# Mutating a minibinder against a sugar phosphate isomerase

The target is a sugar phosphate isomerase from Actinomycetes.

Target sequence: MTGKGALGNGWSADEAARAKLLAGVSAAEIAELYRYGDTHEKLAILKALELEDIEQAVGSHGTALIEDAIRTNDQRLLAAALGPYATKHLSRTAFRQAVLKCVFAGVPLAAVDGLPERADDELRRMMADFAAERRAAGRSVPVDLQPYLEG

Starting binder: SDDDDEWLQDWFEFLLALFRRIFRKLADDDISDDEREEAEDELWITFIDIEDTAAEIIWRRRRRRRRR

In silico complex, binder last:
């Protein structure tokens, strides 16, 4: 279980071993492994993206991987996609919509890397609109949103 | 067998509302060129998400019908 420090974030020995194998594989091959992998394989690849060696290995393919994960509607893949790699590489527009999808899907906002720093005025406005609509409909607002609504 | 699908329906309806809001923004002649370009990108992302979400809803409904 020792990978580098980044591998200590709840990584299994399996996931760490898979990450090491990815470092020897081309960006196109990583994309193919993701595309045809099952959920466990996809999660392992997404988690590995925070590693500098893997970030370098995926090159320009990396943003497409996390965008695909966000679109598949699996809550585990959605959360894994929004790690440190997404903080560095995902566009503002894509990030905002992915965060709102987390709110709808019930993914805790604490799982989204860099959210306090990346929650710009437009994302906060979108969150406020969501909260207002929920309140008008007599529905609860997720407690995760409160820090972003206040301020 | 189905509470999971409720959030996806809510998300789909949110995306439709967002699409209309962006489309209205693009109809406004007062926005800057930079604002227009960003809104066009946002519209495209939203459109793709609408298609994927609808497909997922339909796929989940068909899969439930095939279970024993």
């Amino acid at each position: 279980m020792t990978g580098k420090g980044a591998l200590g974030n709840g990584w299994s020995a399996d996931e760490a071993a898979r990450a090491k194998l990815l470092a020897g594989v081309s960006a196109a091959e990583i994309a193919e492994l993701y595309r045809y992998g099952d959920t466990h394989e996809k999660l392992a690849i997404l988690k590995a993206l925070e590693l500098e060696d893997i970030e370098q290995a995926v090159g320009s393919h990396g943003t497409a991987l996390i965008e695909d994960a966000i679109r598949t509607n699996d809550q585990r893949l959605l959360a894994a996609a929004l790690g440190p790699y997404a903080t560095k590489h995902l566009s503002r527009t894509a990030f905002r919509q992915a965060v709102l999808k987390c709110v709808f899907a019930g993914v805790p906002l604490a799982a989204v890397d860099g959210l306090p720093e990346r929650a710009d005025d437009e994302l906060r406005r979108m969150m406020a609109d969501f909260a207002a609509e929920r309140r008008a409909a007599g529905r609860s607002v997720p407690v995760d949103l409160q820090p972003y609504l206040e301020g | 067998s189905d509470d999971d699908d409720e959030w996806l329906q809510d998300w789909f309806e949110f995306l439709l509302a967002l699409f209309r809001r962006i489309f209205r923004k693009l109809a406004d002649d007062d926005i800057s060129d930079d604002e227009r370009e960003e809104a066009e990108d946002e519209l495209w992302i939203t459109f793709i998400d609408i298609e994927d979400t609808a497909a997922e809803i339909i796929w989940r409904r068909r899969r439930r019908r095939r279970r024993r």

Every structure and binding effect here is a computed prediction, not a measurement.

## Along the binder's two helices

Problem: What does L18F+R60Q do to the starting binder, our first template?

Solution: Predicted affinity is about the same, so the template stays. In helix 1, Leu18 rests against target Gln97 and Met126, while phenylalanine keeps only Met126. In helix 2, Arg60 merely grazes target Asn73, so it probably has little to lose.

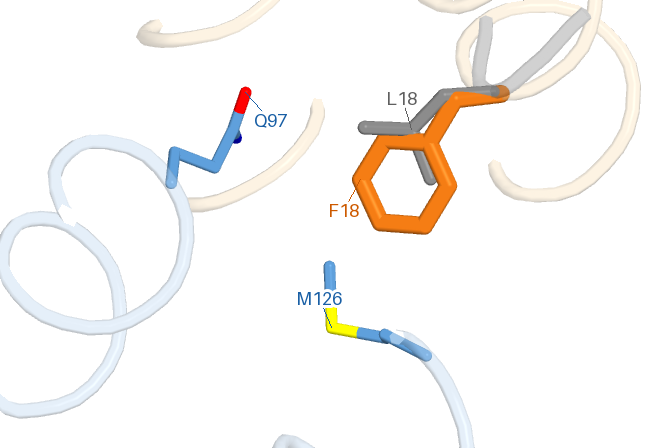
L18F beside target Gln97 and Met126, with the old side chain gray, the new one orange and target residues blue. Only one of the repeated predictions is pictured each time, with dashes for its possible hydrogen bonds; only those that persist from model to model count as bonds in the text.

Problem: How does I48T fare in helix 2?

Solution: Binding is predicted to hold steady. Threonine sits more closely against target Arg71 than isoleucine does, but that brings no clear benefit, and Ile48 stays.

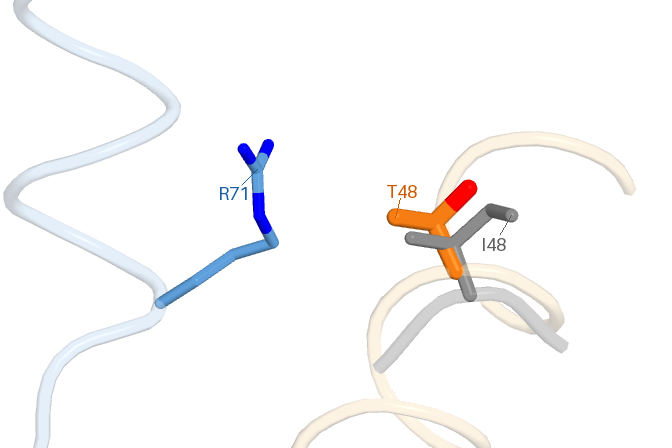
I48T beside target Arg71.

Problem: What about E42D+E56R, both in helix 2?

Solution: This design is expected to be a weaker binder. Glu42 lies against target Thr93, near the like charge of target Glu122. The shorter aspartate hydrogen-bonds to Thr93, but arginine at 56 loosens the contact Glu56 makes with target Asn73. Either mutation could be responsible.

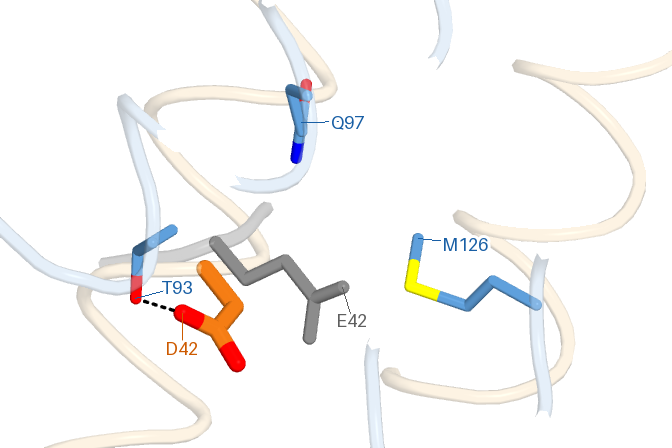
E42D with target Thr93, Gln97 and Met126.

## Around target Asn73 and Phe104

Problem: What happens with L8S in helix 1?

Solution: Predicted affinity is lower. Leu8 nestles against target Asn73, which serine hardly reaches. Even a polar loop residue offers surface to cover, and leucine's bulk probably does that job.

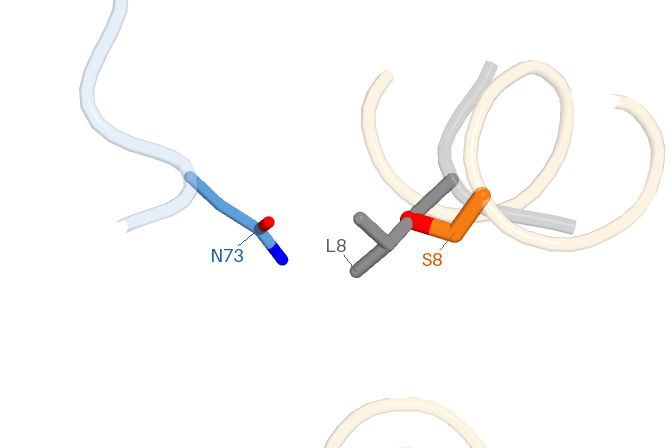
L8S beside target Asn73.

Problem: How does D10F+E38V, one mutation in each helix, compare?

Solution: It is predicted to weaken binding greatly, and no reliable bound structure emerges. In the template, Asp10 touches target Phe104 and forms a salt bridge with target Arg139, while Glu38 pairs with target Arg96. Hydrophobic replacements cannot make these charge pairs, a likely cause, though their shares are unknown.

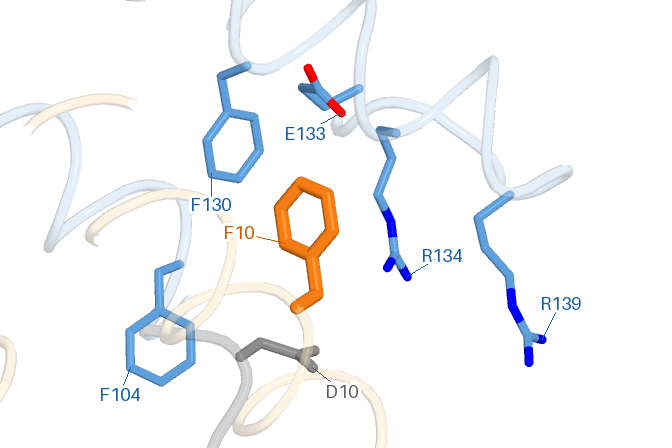
D10F with target Phe104, Arg134 and Arg139.

Problem: What does E56Q do?

Solution: Predicted affinity hardly moves, and Glu56 stays. Glutamine trades the contact with target Asn73 for a hydrogen bond to the backbone of target Thr72, suggesting that negative charge is optional here.

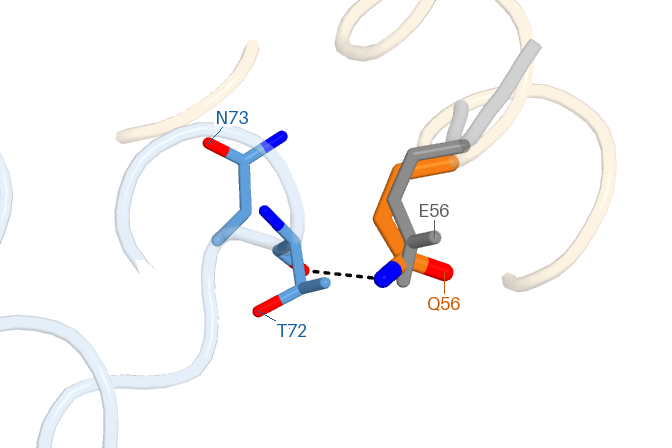
E56Q beside target Thr72 and Asn73.

Problem: And L8S+W11D, together in helix 1?

Solution: Expect a much weaker binder, with no trustworthy placement on the target. The template's Trp11 covers target Leu100, Phe104 and Lys101, whose long side chain is mostly hydrocarbon. L8S alone costs less, so putting a small, charged aspartate on this greasy patch probably adds the further loss.

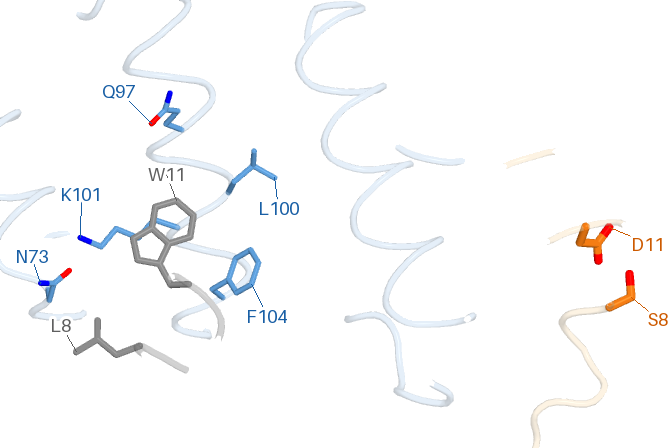
W11D and L8S, laid onto the earlier design's pose, with target Asn73, Leu100, Lys101 and Phe104.

Problem: Where does W7V, in the same helix, leave us?

Solution: The mutation is predicted to weaken binding. Trp7 spans target Asn73, Lys101, Phe104 and Ala105, whereas valine reaches only Phe104. Binder Glu6 gains a salt bridge to target Arg139 and binder Phe14 meets target Met126, but these apparently cannot replace the broad ring.

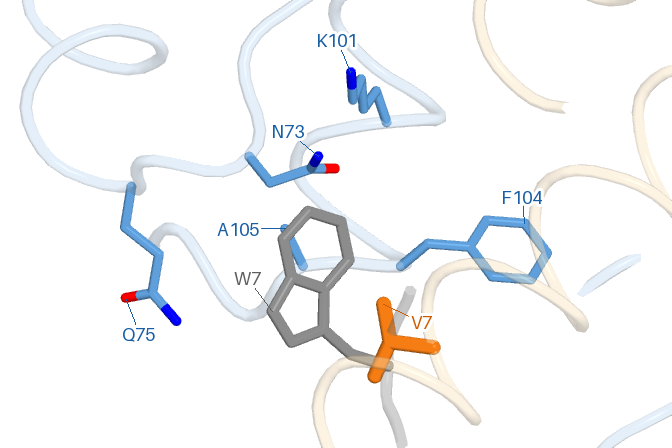
W7V with target Asn73, Lys101, Phe104 and Ala105.

## Around target Thr93

Problem: What is the effect of E42A in helix 2?

Solution: Predicted affinity is higher, and this design becomes the template. Alanine only brushes target Thr93 and Gln97, but it removes the negative charge near target Glu122, plausibly relieving repulsion. Elsewhere, binder Phe14 and Arg21 settle against target Met126 and Arg125 respectively, and binder Asp49 hydrogen-bonds to Gln97.

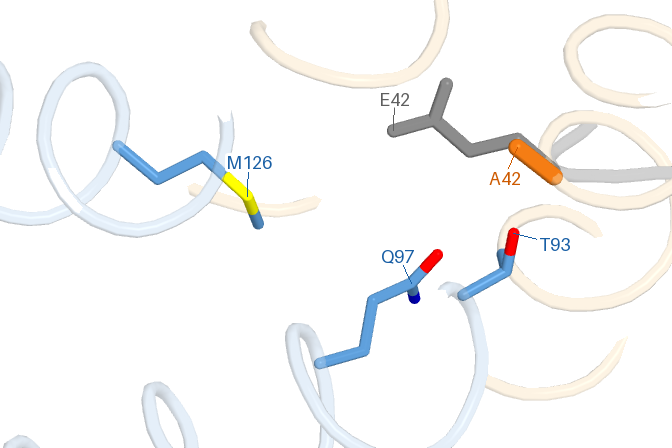
E42A with target Thr93, Gln97 and Met126.

Problem: How does D41E+R63E, also in helix 2, perform?

Solution: It is expected to be a stronger binder, and both mutations join the template. Asp41 scarcely reaches target Ser91 and Thr93. Glutamate, one carbon longer, hydrogen-bonds to both and leans on Thr93. Binder Arg21 also pairs with target Asp129, and binder Ile45 meets target Gln97. Position 63 has no lasting contact either way, so Glu41 is the likelier contributor, though it is not tested alone.

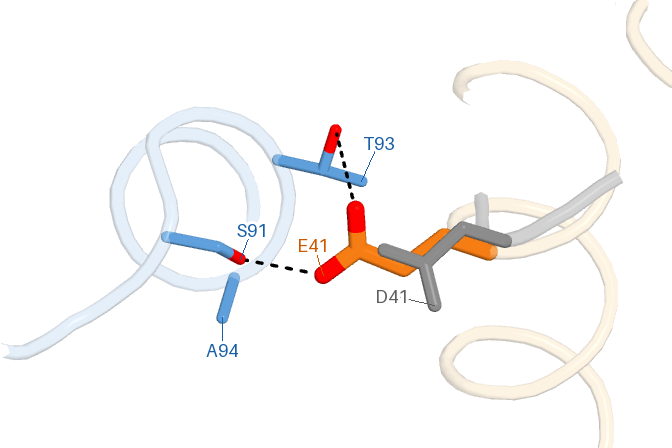
D41E with target Ser91, Thr93 and Ala94.

Problem: What follows from D10S+E41A?

Solution: Predicted affinity is lower. Serine at 10 still touches target Phe104 but gives up the salt bridge to target Arg139, and alanine at 41 loses target Ser91 and Thr93. The contacts just gained by binder Arg21 and Ile45 also vanish. Losses in both helices may contribute.

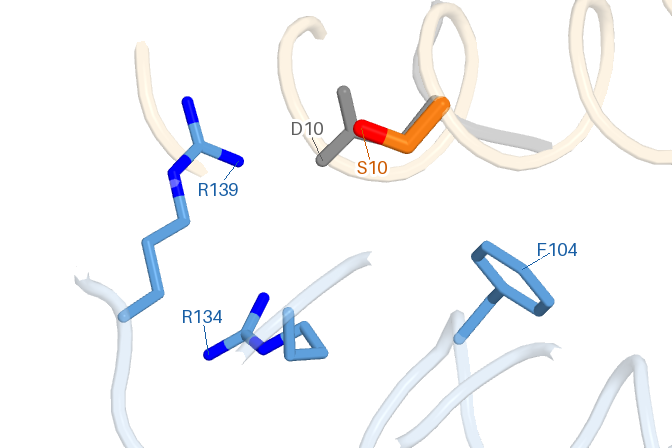
D10S with target Phe104, Arg134 and Arg139.

## Target Gln97 and the surrounding surface

Problem: What does D49Q+R64Y do in helix 2?

Solution: Predicted binding is essentially unchanged, so neither is kept. In this template, Asp49 only skims target Arg71 and Gln97. Glutamine hydrogen-bonds to Gln97, while position 64 makes no stable contact before or after. Binder Arg21 loses its bridge to target Asp129.

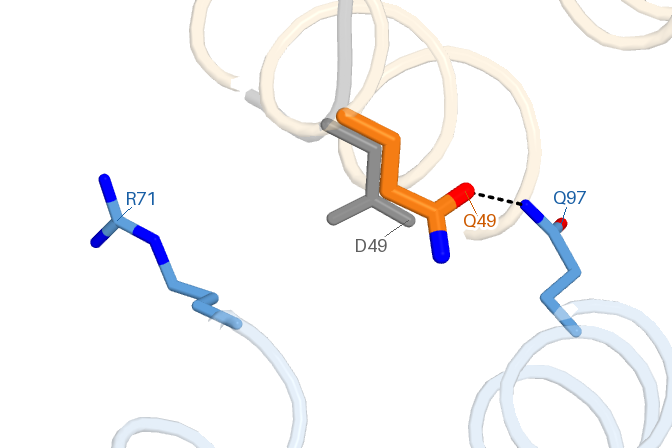
D49Q beside target Arg71 and Gln97.

Problem: How about F14Y+D49Q?

Solution: The design is expected to bind about as well as the template, which stays. In helix 1, Phe14 touches target Leu100, Phe104 and Met126, and tyrosine keeps all but Met126. Binder Gln49 now just grazes target Lys101, the backbone of binder Ala42 hydrogen-bonds to target Gln97, and the Arg21 bridge again disappears. Either aromatic ring seems acceptable at 14.

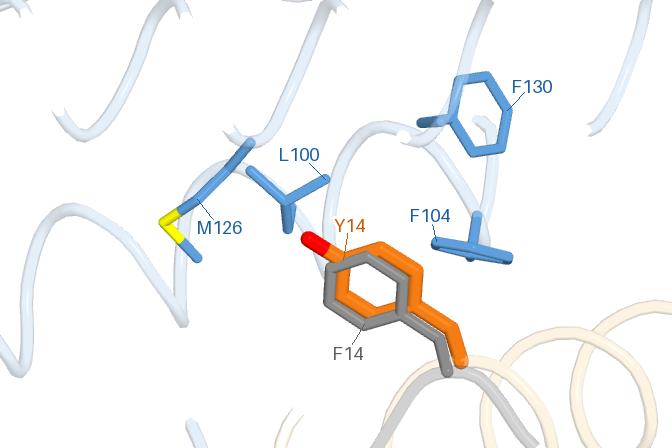
F14Y with target Leu100, Phe104 and Met126.

Problem: And D3E+D49Q?

Solution: Predicted affinity stays level, and neither mutation is kept. Position 3, early in helix 1, has no persistent target contact with either acid, and here binder Gln49 has none either. Binder Arg21 loses target Asp129 once more, suggesting that this bridge is dispensable.

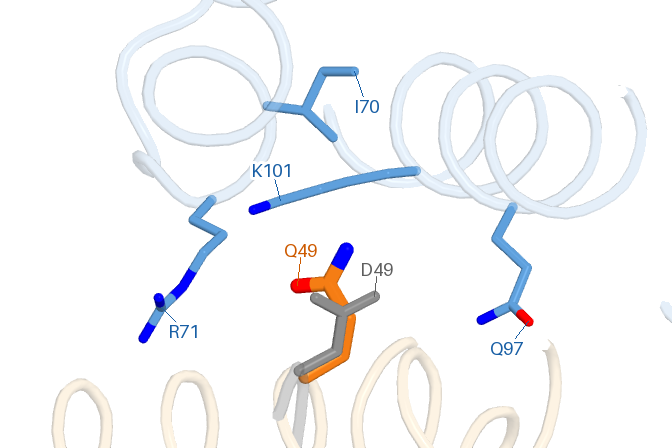
D49Q with target Arg71, Gln97 and Lys101.

Problem: What comes of E38W+E56A in helix 2?

Solution: The pair is predicted to weaken binding. Glu38 bridges target Arg92 and Arg96 in this template, whereas tryptophan only brushes target Thr93 and Glu122. Alanine at 56 largely lets go of target Asn73, while binder Asp10 gains a bridge to target Arg134. The lost charge pairing at 38 is a plausible cause, but it is not isolated.

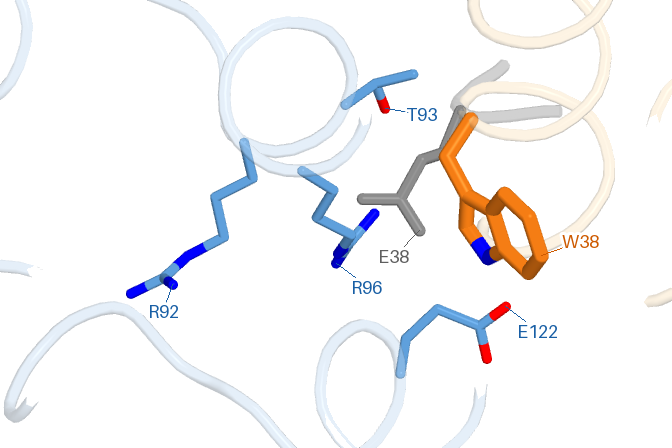
E38W with target Arg92, Thr93, Arg96 and Glu122.

Problem: What does D49Q do alone?

Solution: It leaves predicted affinity about where it was, and Asp49 stays. Glutamine hydrogen-bonds to target Gln97 where aspartate hardly makes contact. A new hydrogen bond need not pay, perhaps because it replaces bonds to water.

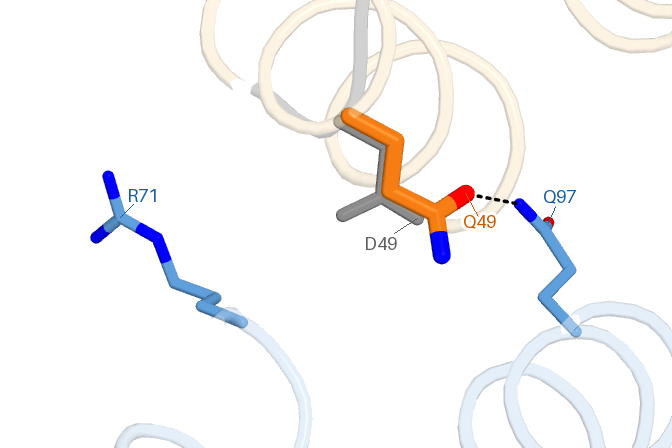
D49Q alone, beside target Arg71 and Gln97.

Problem: How does W11E+E56G compare?

Solution: Predicted affinity is far lower. Glutamate at 11 keeps target Phe104 but loses Leu100 and Lys101, and glycine at 56, which can also destabilize a helix, loses target Asn73. Binder Asp10 leaves Phe104 and gains target Arg134, while binder Arg21 and Glu38 lose their bridges to target Asp129 and Arg96. As with W11D, losing the tryptophan probably matters, though glycine may share the blame.

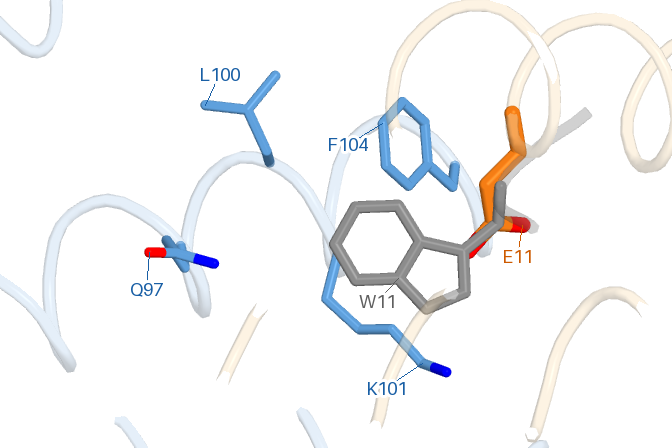
W11E with target Leu100, Lys101 and Phe104.

Problem: What happens with A42L?

Solution: This is expected to be a weaker binder. Leucine presses against target Thr93 more than alanine does, and binder Trp11 and Glu38 gain contacts with target Gln97 and Thr93 respectively. However, binder Leu18 loses target Gln97 and Met126, and binder Arg21 loses target Asp129. The extra bulk may lever that end of helix 1 away.

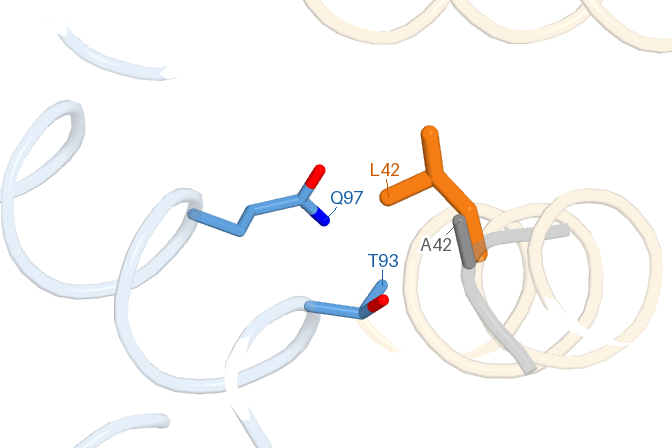
A42L beside target Thr93 and Gln97.

## What the target wants

The best design carries D41E+E42A+R63E, and its predicted affinity is far higher than that of the starting binder.

Final binder: SDDDDEWLQDWFEFLLALFRRIFRKLADDDISDDEREEAEEALWITFIDIEDTAAEIIWRRRERRRRR

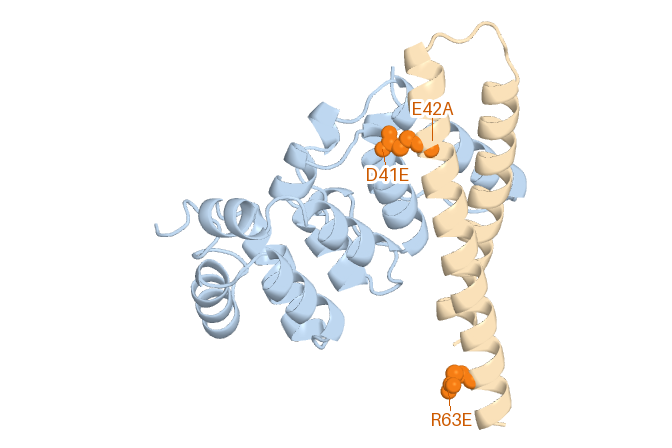
The final complex, with the target pale blue, the binder pale orange and the side chains that differ from the start as orange spheres.

In helix 1, the predictions favor broad aromatic side chains, Trp7 and Trp11, over the target patch around Lys101 and Phe104. Binder Leu8 covers target Asn73, and Phe14 and Leu18 extend the hydrophobic face toward target Met126. Tyrosine at 14 and phenylalanine at 18 appear tolerated.

Around that face, they favor acids opposite arginines: binder Asp10 with target Arg139, and binder Glu38 with target Arg92 and Arg96. Binder Glu41 has the reach to hydrogen-bond with target Ser91 and Thr93. These preferences come from paired mutations, so they are less certain.

Position 42 does best small and uncharged. Beside it, binder Ile45 rests on target Thr93, Ala94 and Gln97, and binder Thr46 hydrogen-bonds to Gln97, though neither is tested by mutation. Binder positions 48, 49 and 56 accept the modest polar swaps I48T, D49Q and E56Q without gain.

The predictions argue against shrinking binder positions 7 or 8, putting an acid at 11, stripping the charges from 10 and 38, or giving 42 a negative charge or a bulky side chain.